# Mutations in an antibody Fv modelled against rhodocoxin

Target, rhodocoxin from Betaproteobacteria: MPTIHYILKDGTTREVDAKIGASVMETAIRGNVRGIDAECGGCCSCATCHVYVDDAFADLLPPPDDMESALLDAVAAERRPHSRLSCQLSVTAAFDGLRVRIPETQA

Starting Fv: VH: EVHLVESGGALVKPGGSLKLSCAASGFTFSRFMMSWVRQTPDKRLEWVATIFPHGSLTYYPDSVKGQFTISRDNAKNTLYLQMSSLKSEDTAMYYCSIRGGLQADYWGQGTSVTVSS VL: DVLMTQTPLSLPVSLGDQASISCKSSQSLLSSNGNTYLEWYLQKPGQSPKLLVYKASNLYSGVPDRFSGSGSGTDFTLKISRVEAEDLGTYYCFQSLKFPLAFGGGTKLEIK

Structure prediction before any mutation:
Amino acid sequence: MPTIHYILKDGTTREVDAKIGASVMETAIRGNVRGIDAECGGCCSCATCHVYVDDAFADLLPPPDDMESALLDAVAAERRPHSRLSCQLSVTAAFDGLRVRIPETQA
Amino acid sequence: EVHLVESGGALVKPGGSLKLSCAASGFTFSRFMMSWVRQTPDKRLEWVATIFPHGSLTYYPDSVKGQFTISRDNAKNTLYLQMSSLKSEDTAMYYCSIRGGLQADYWGQGTSVTVSS
Amino acid sequence: DVLMTQTPLSLPVSLGDQASISCKSSQSLLSSNGNTYLEWYLQKPGQSPKLLVYKASNLYSGVPDRFSGSGSGTDFTLKISRVEAEDLGTYYCFQSLKFPLAFGGGTKLEIK
């Protein structure tokens, strides 16, 4: 099972084992990771599951599509080059060791 | 819990105008894209407009482009649909919904628009 | 535009039957991000539509596991392993990948 590393705003790291095909957001919720609101429940219609993907992993991920990119303009925290909506990141075996940083706020 | 409540539906003559409202609560409205979907008397569902969270990005099918205008007021948690030059084929139940066709608790109960002479 | 074709239009069943509903899209619903944006809705008489399946195969919260969604690309199926009275109504598929967004024409699941 791939392991996802969530860097919380206080700098601590939470590691959660992910199921292939689950989203990074769903994995965080199952692992009780704080700081991802996920108000749309994973249905991909909101900007409340924002994370920053660590630079070392950015090339492993497909780029956001136009719809995700437009939603990223509405996140509460600053949008950065490696901002993603974690509900759009479906876990593959290549995600093992993926590091994402939780932003200061989602609202 | 999420609530969406549509209002403003009416009987209108062809060529008339109507503005629908959708009052939203129970979620961070300003972070959601919002849509209007209509159900015609033959029970077909038709997407008619989407607006992104900032309000500057909107989409319509060709069937209503230039006729309908979707807008939002994030301070009031309210979604709008301005309809003009109404035709009989615009007769439908109009639902506001969160884009992506979420569960019924993310669809309102609808507001009825009838366009008839 | 992406056209959504749903079959059958009407599906008569007896309670306890297995049911299968088909939805085909004129273009692939696979996103560059690897997700497939196909959803299934049930509308019971007098109610708003309710989500059953998102991303082609994920059951929404509270949906019984007798429902399953499958397929990829352009060809999708919703299955009900044992139809119960509460499953009766009209089923719609919906694509949310590309504007203009589009529903299928509906499949009415009804008692023989």

The site includes a cysteine-rich target loop from E39 to T48, a largely helical stretch from D65 to A74 that mixes acidic and hydrophobic side chains, and a polar patch at Q88 and S90. Binder residues are labelled heavy or light, and numbering is sequential along each chain.

All structures and binding effects described here come from computation, not experiment. Each round mutates the template, which is the best design so far.

## Round 1: light F99I

Light F99, in CDR-L3, rests against target M67. Relative to the template, F99I is predicted to make a poorer binder and is dropped. Isoleucine finds no stable contact, suggesting that it lacks the reach of the aromatic ring.

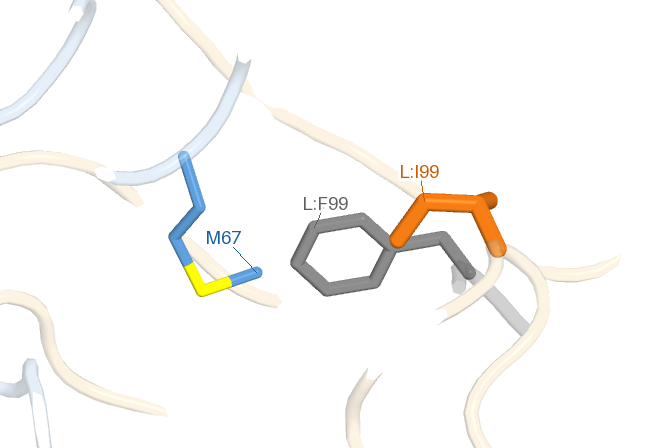
Light F99I beside target M67, with the old side chain gray, the new one orange and target residues blue. The close-ups each come from a single predicted structure, whose polar contacts are dashed; the description keeps to bonds found in a majority of the models.

## Round 2: light F99L

Leucine now replaces the same ring at target M67. The F99L variant loses much of its predicted affinity and is discarded. Leucine also fails to engage the target, and heavy H54 and R99 lose hydrogen bonds to the target backbone. Hydrophobicity alone appears insufficient here.

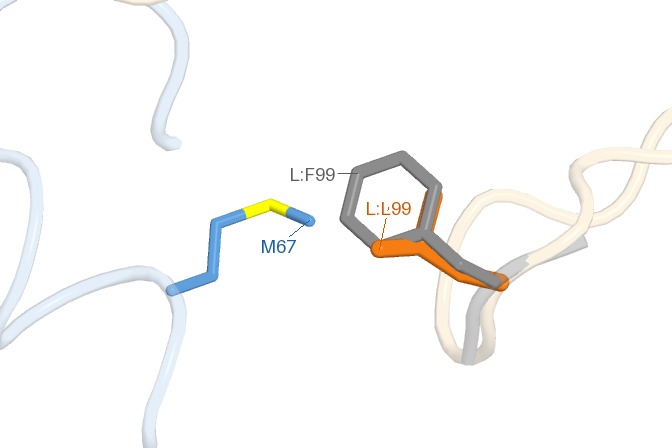
Light F99L beside target M67.

## Round 3: light N35K

Light N35, in CDR-L1, hydrogen-bonds to target S90 and the Q88 backbone. With N35K, the modelled hold on the target loosens sharply, and the template stands. No reliable pose emerges, though lysine may be too long to reproduce the amide's bonds.

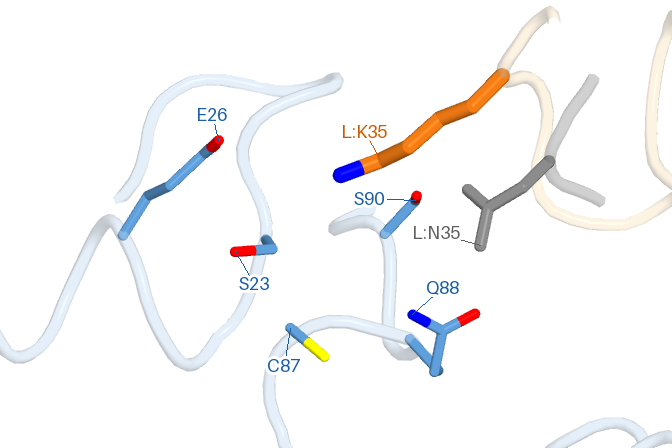
Light N35K with target E26, Q88 and S90.

## Round 4: heavy H54S and R99K

Heavy H54, in CDR-H2, contacts target D73 and A74 and hydrogen-bonds to the D73 backbone. Heavy R99, in CDR-H3, bonds to the target C44 backbone and, through its own backbone, to S45. The computed affinity of the double mutant falls far below the template's, so neither mutation is kept. The pose is too uncertain to explain the loss or assign it to either one.

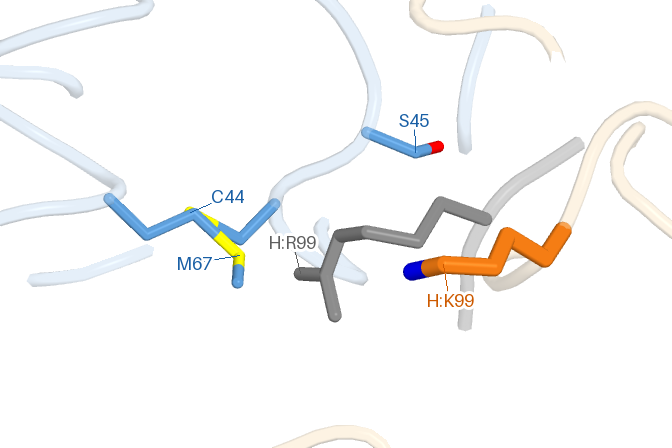
Heavy R99K with target C44, S45 and M67.

## Round 5: heavy F32P

Heavy F32, in CDR-H1, lies against target E39, C40 and C46. The predicted interaction of the F32P variant loses strength, and phenylalanine stays. Proline only grazes C46, the pose shifts, and heavy R31 loses its backbone bond with target A47. Both the missing ring and proline's constrained backbone could contribute.

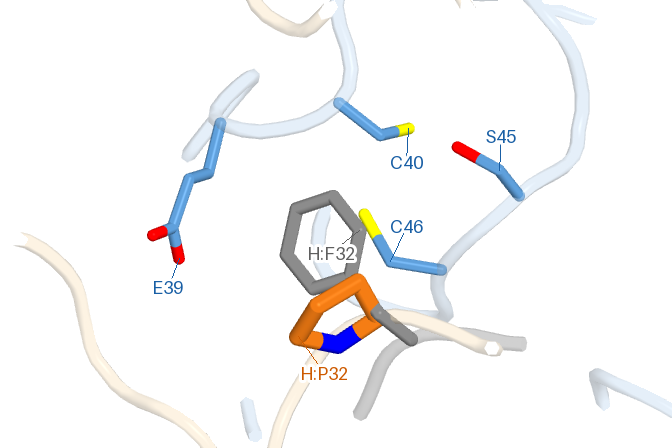
Heavy F32P with target E39, C40, S45 and C46.

## Round 6: heavy L102I

Heavy L102, in CDR-H3, has no persistent target contact. L102I is predicted to leave binding about unchanged and is not adopted. Isoleucine merely brushes target E39, consistent with a peripheral position.

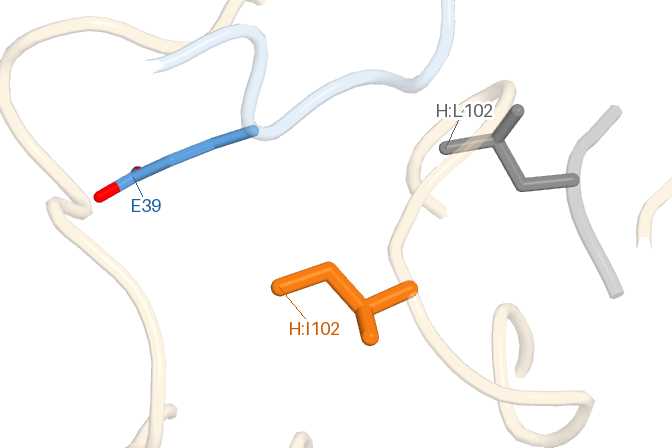
Heavy L102I near target E39, with the old binder superposed on the new pose.

## Round 7: heavy L57I and light S32G

Heavy L57, in CDR-H2, skims target A70, while light S32, in CDR-L1, skims target P62, P63 and D65. The double mutant loses predicted affinity and is set aside. Isoleucine still skims A70, glycine retains only a faint contact with P62, and heavy F52 leaves target M67. Glycine may loosen its loop, but the two effects are not separated.

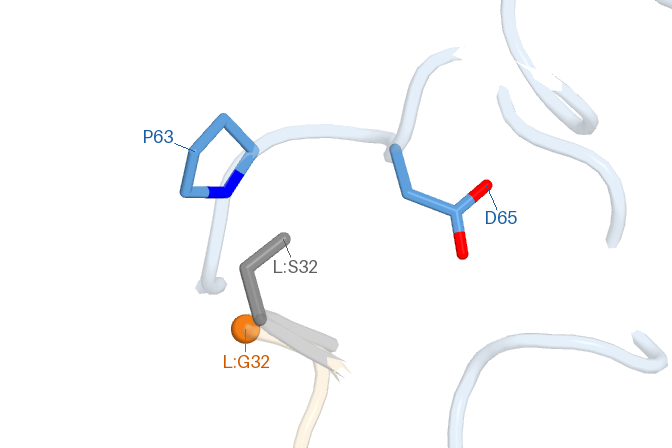
Light S32G with target P63 and D65.

## Round 8: heavy P53K

Heavy P53, in CDR-H2, sits against target L71 and A74. With P53K, the computed hold weakens greatly, and proline is retained. The variant cannot be placed with confidence. A long, charged side chain plausibly suits this nonpolar patch poorly.

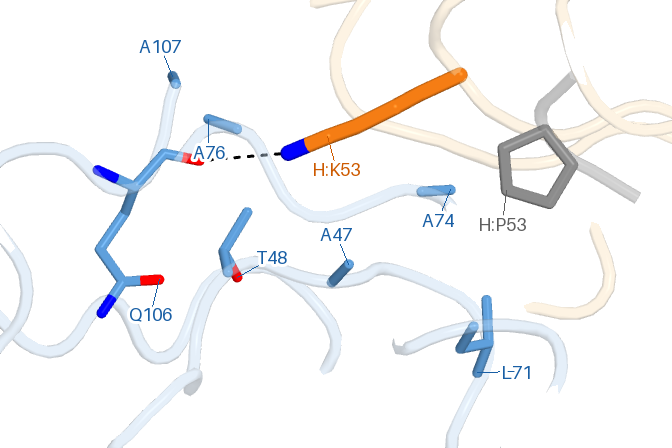
Heavy P53K with nearby target residues, including T48, L71 and A74.

## Round 9: heavy M33T

Heavy M33, in CDR-H1, touches target S45 and M67 and shares a backbone-to-backbone hydrogen bond with S45. The affinity expected from M33T trails that of the template, which stands. The backbone bond survives but the packing does not, and heavy F32 and F52 lose contact with target C40 and M67, respectively. Threonine seems too short to bridge loop and helix.

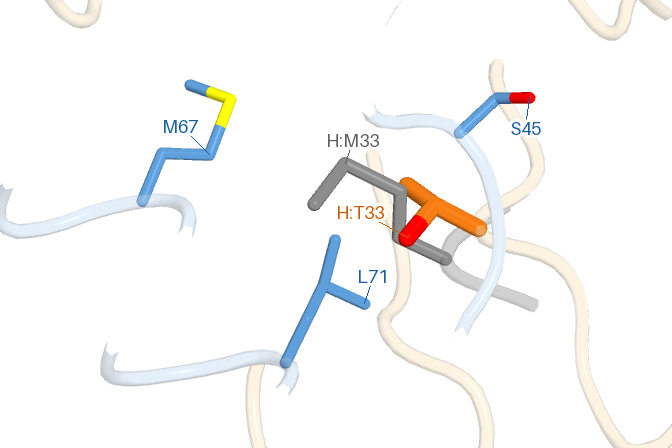
Heavy M33T with target S45, M67 and L71.

## Round 10: heavy P53D

Aspartate replaces the proline that meets target L71 and A74. The modelled interaction is far weaker than the template's, and P53D is dropped. Again there is no dependable pose. Since both charges fare badly, the position probably relies on proline's nonpolar surface or its shaping of the loop.

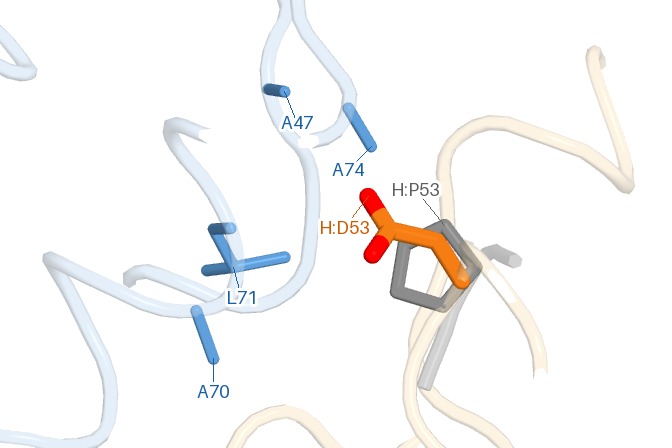
Heavy P53D with target A47, A70, L71 and A74.

## Round 11: light S31D

Light S31, in CDR-L1, hydrogen-bonds to target D65. S31D is predicted to yield a poorer binder, so serine stays. The new carboxylate lies close to that of D65, likely exchanging a hydrogen bond for repulsion.

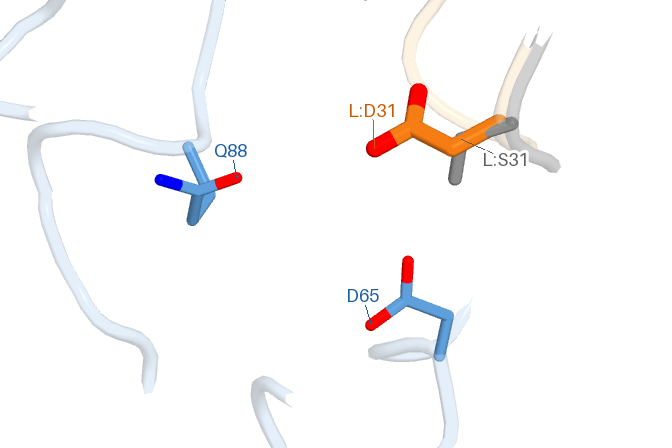
Light S31D with target D65 and Q88.

## Round 12: light S31R and Y37W

In CDR-L1, light S31 and Y37 hydrogen-bond to target D65 and Q88, respectively. The double mutant loses computed affinity and is not kept. Arginine forms a salt bridge with D65, bonds to Q88 and touches target C44 and M67, while tryptophan meets target C43 and C44. However, light N35, light K55 and heavy H54 lose hydrogen bonds, which may outweigh the gains.

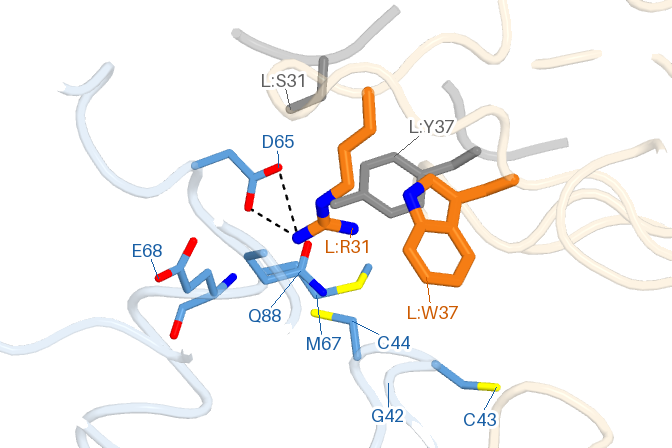
Light S31R and Y37W with target C43, C44, D65, M67 and Q88.

## Round 13: heavy F52I and L102K

Heavy F52, in CDR-H2, covers target M67, A70 and L71, whereas heavy L102 has no steady partner. With F52I and L102K, the predicted hold tightens, and this variant becomes the template.

Isoleucine lies along target A70, D73 and A74, and lysine lightly touches target G41 and C43. The pose shifts, and heavy R31 trades its contacts with target A47 and A76 for salt bridges to D37 and E39. Heavy F32 gains contact with target S45, while heavy T28 loses its backbone bond to E39. The new charge pairing may explain the gain, which cannot be credited to either mutation alone.

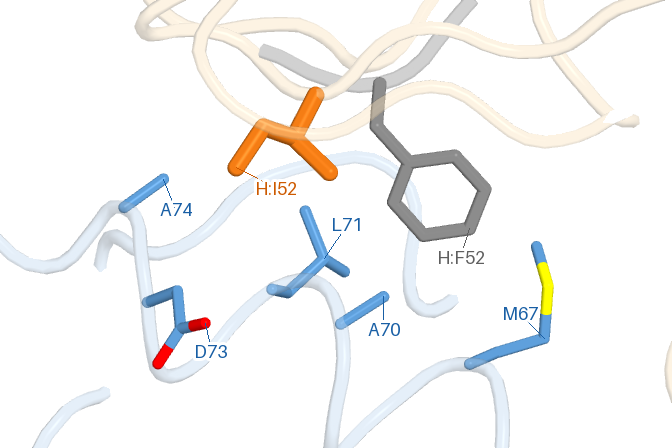
Heavy F52I with target M67, A70, L71, D73 and A74.

## Round 14: light S31F and Y37F

In the new template, light S31 and Y37 still bond to target D65 and Q88. The predicted affinity with S31F and Y37F lags far behind the template's, and both are discarded. Light F31 leans on target P64 and D65, while light F37 scarcely reaches D65 and Q88. Removing both hydroxyls probably costs more in hydrogen bonding than the packing returns.

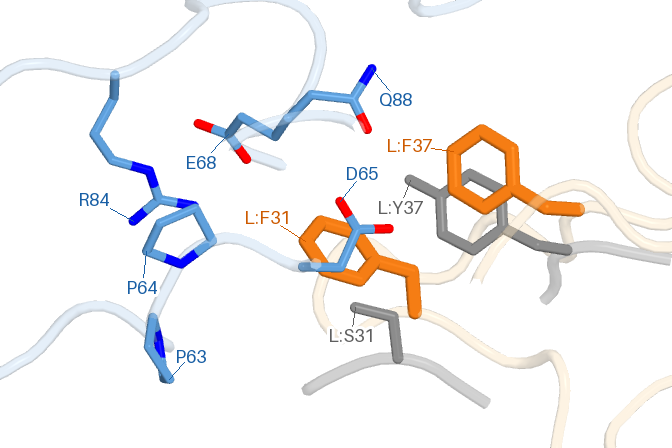
Light S31F and Y37F with target P64, D65 and Q88.

## Round 15: heavy H54T

Heavy H54 now touches target A74 and hydrogen-bonds to its backbone. The modelled interaction of the H54T variant gains strength, and the mutation joins the template. Threonine keeps the packing without the hydrogen bond, so the contacts do not explain the improvement.

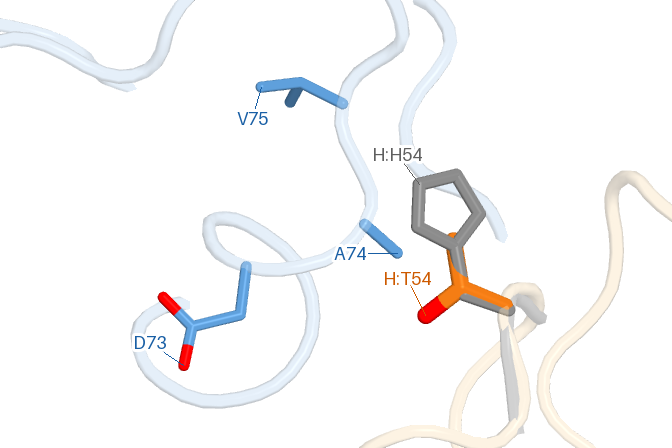
Heavy H54T with target D73, A74 and V75.

## Round 16: light F99K and L101M

In CDR-L3, light F99 contacts target D66 and M67 and bonds to D66 through its own backbone. Light L101 also meets M67. Together, F99K and L101M are predicted to make a far poorer binder, and the template stands. No trustworthy pose results. Loss of the ring would fit rounds 1 and 2, although L101M may contribute.

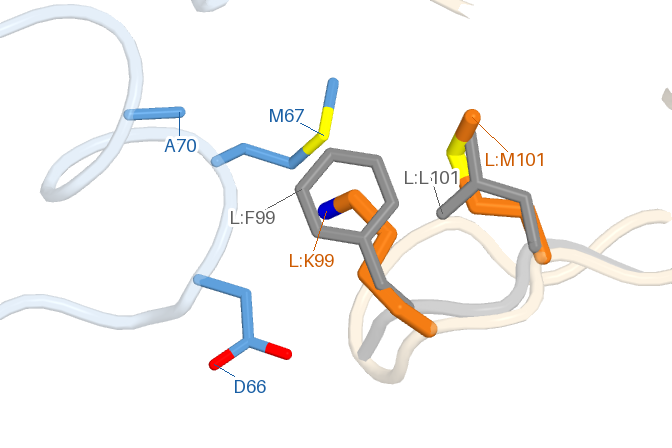
Light F99K and L101M with target D66, M67 and A70, the variant superposed on the earlier pose.

## The resulting design: heavy F52I, H54T and L102K

Best design overall: VH: EVHLVESGGALVKPGGSLKLSCAASGFTFSRFMMSWVRQTPDKRLEWVATIIPTGSLTYYPDSVKGQFTISRDNAKNTLYLQMSSLKSEDTAMYYCSIRGGKQADYWGQGTSVTVSS VL: DVLMTQTPLSLPVSLGDQASISCKSSQSLLSSNGNTYLEWYLQKPGQSPKLLVYKASNLYSGVPDRFSGSGSGTDFTLKISRVEAEDLGTYYCFQSLKFPLAFGGGTKLEIK

With these three heavy-chain mutations, the Fv is predicted to bind far better than the starting design, and its interface is modelled with confidence.

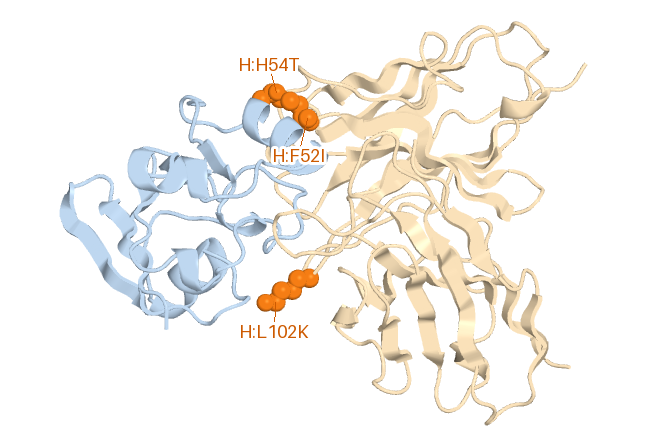
The final complex, with the target pale blue, the binder pale orange and the mutated side chains as orange spheres.

## What the predictions favor

At the target's cysteine-rich loop, the predictions favor a positive heavy R31 beside target D37 and E39, an aromatic heavy F32, and a long, nonpolar heavy M33 reaching across to the helix. Along that helix, they favor an aromatic light F99 on target M67 and a compact heavy P53 on target L71 and A74. Threonine is preferred to histidine at heavy 54, while heavy I52 and K102 are supported only as a pair. Target D65, Q88 and S90 appear best served by the neutral hydrogen-bonding side chains of light S31, Y37 and N35.

The predictions argue against charge at heavy 53, proline at heavy 32, a short side chain at heavy 33, an acid at light 31, lysine at light 35 and aliphatic replacements at light 99. They also disfavor the paired changes at light 31 and 37, where added contacts come at the expense of existing hydrogen bonds.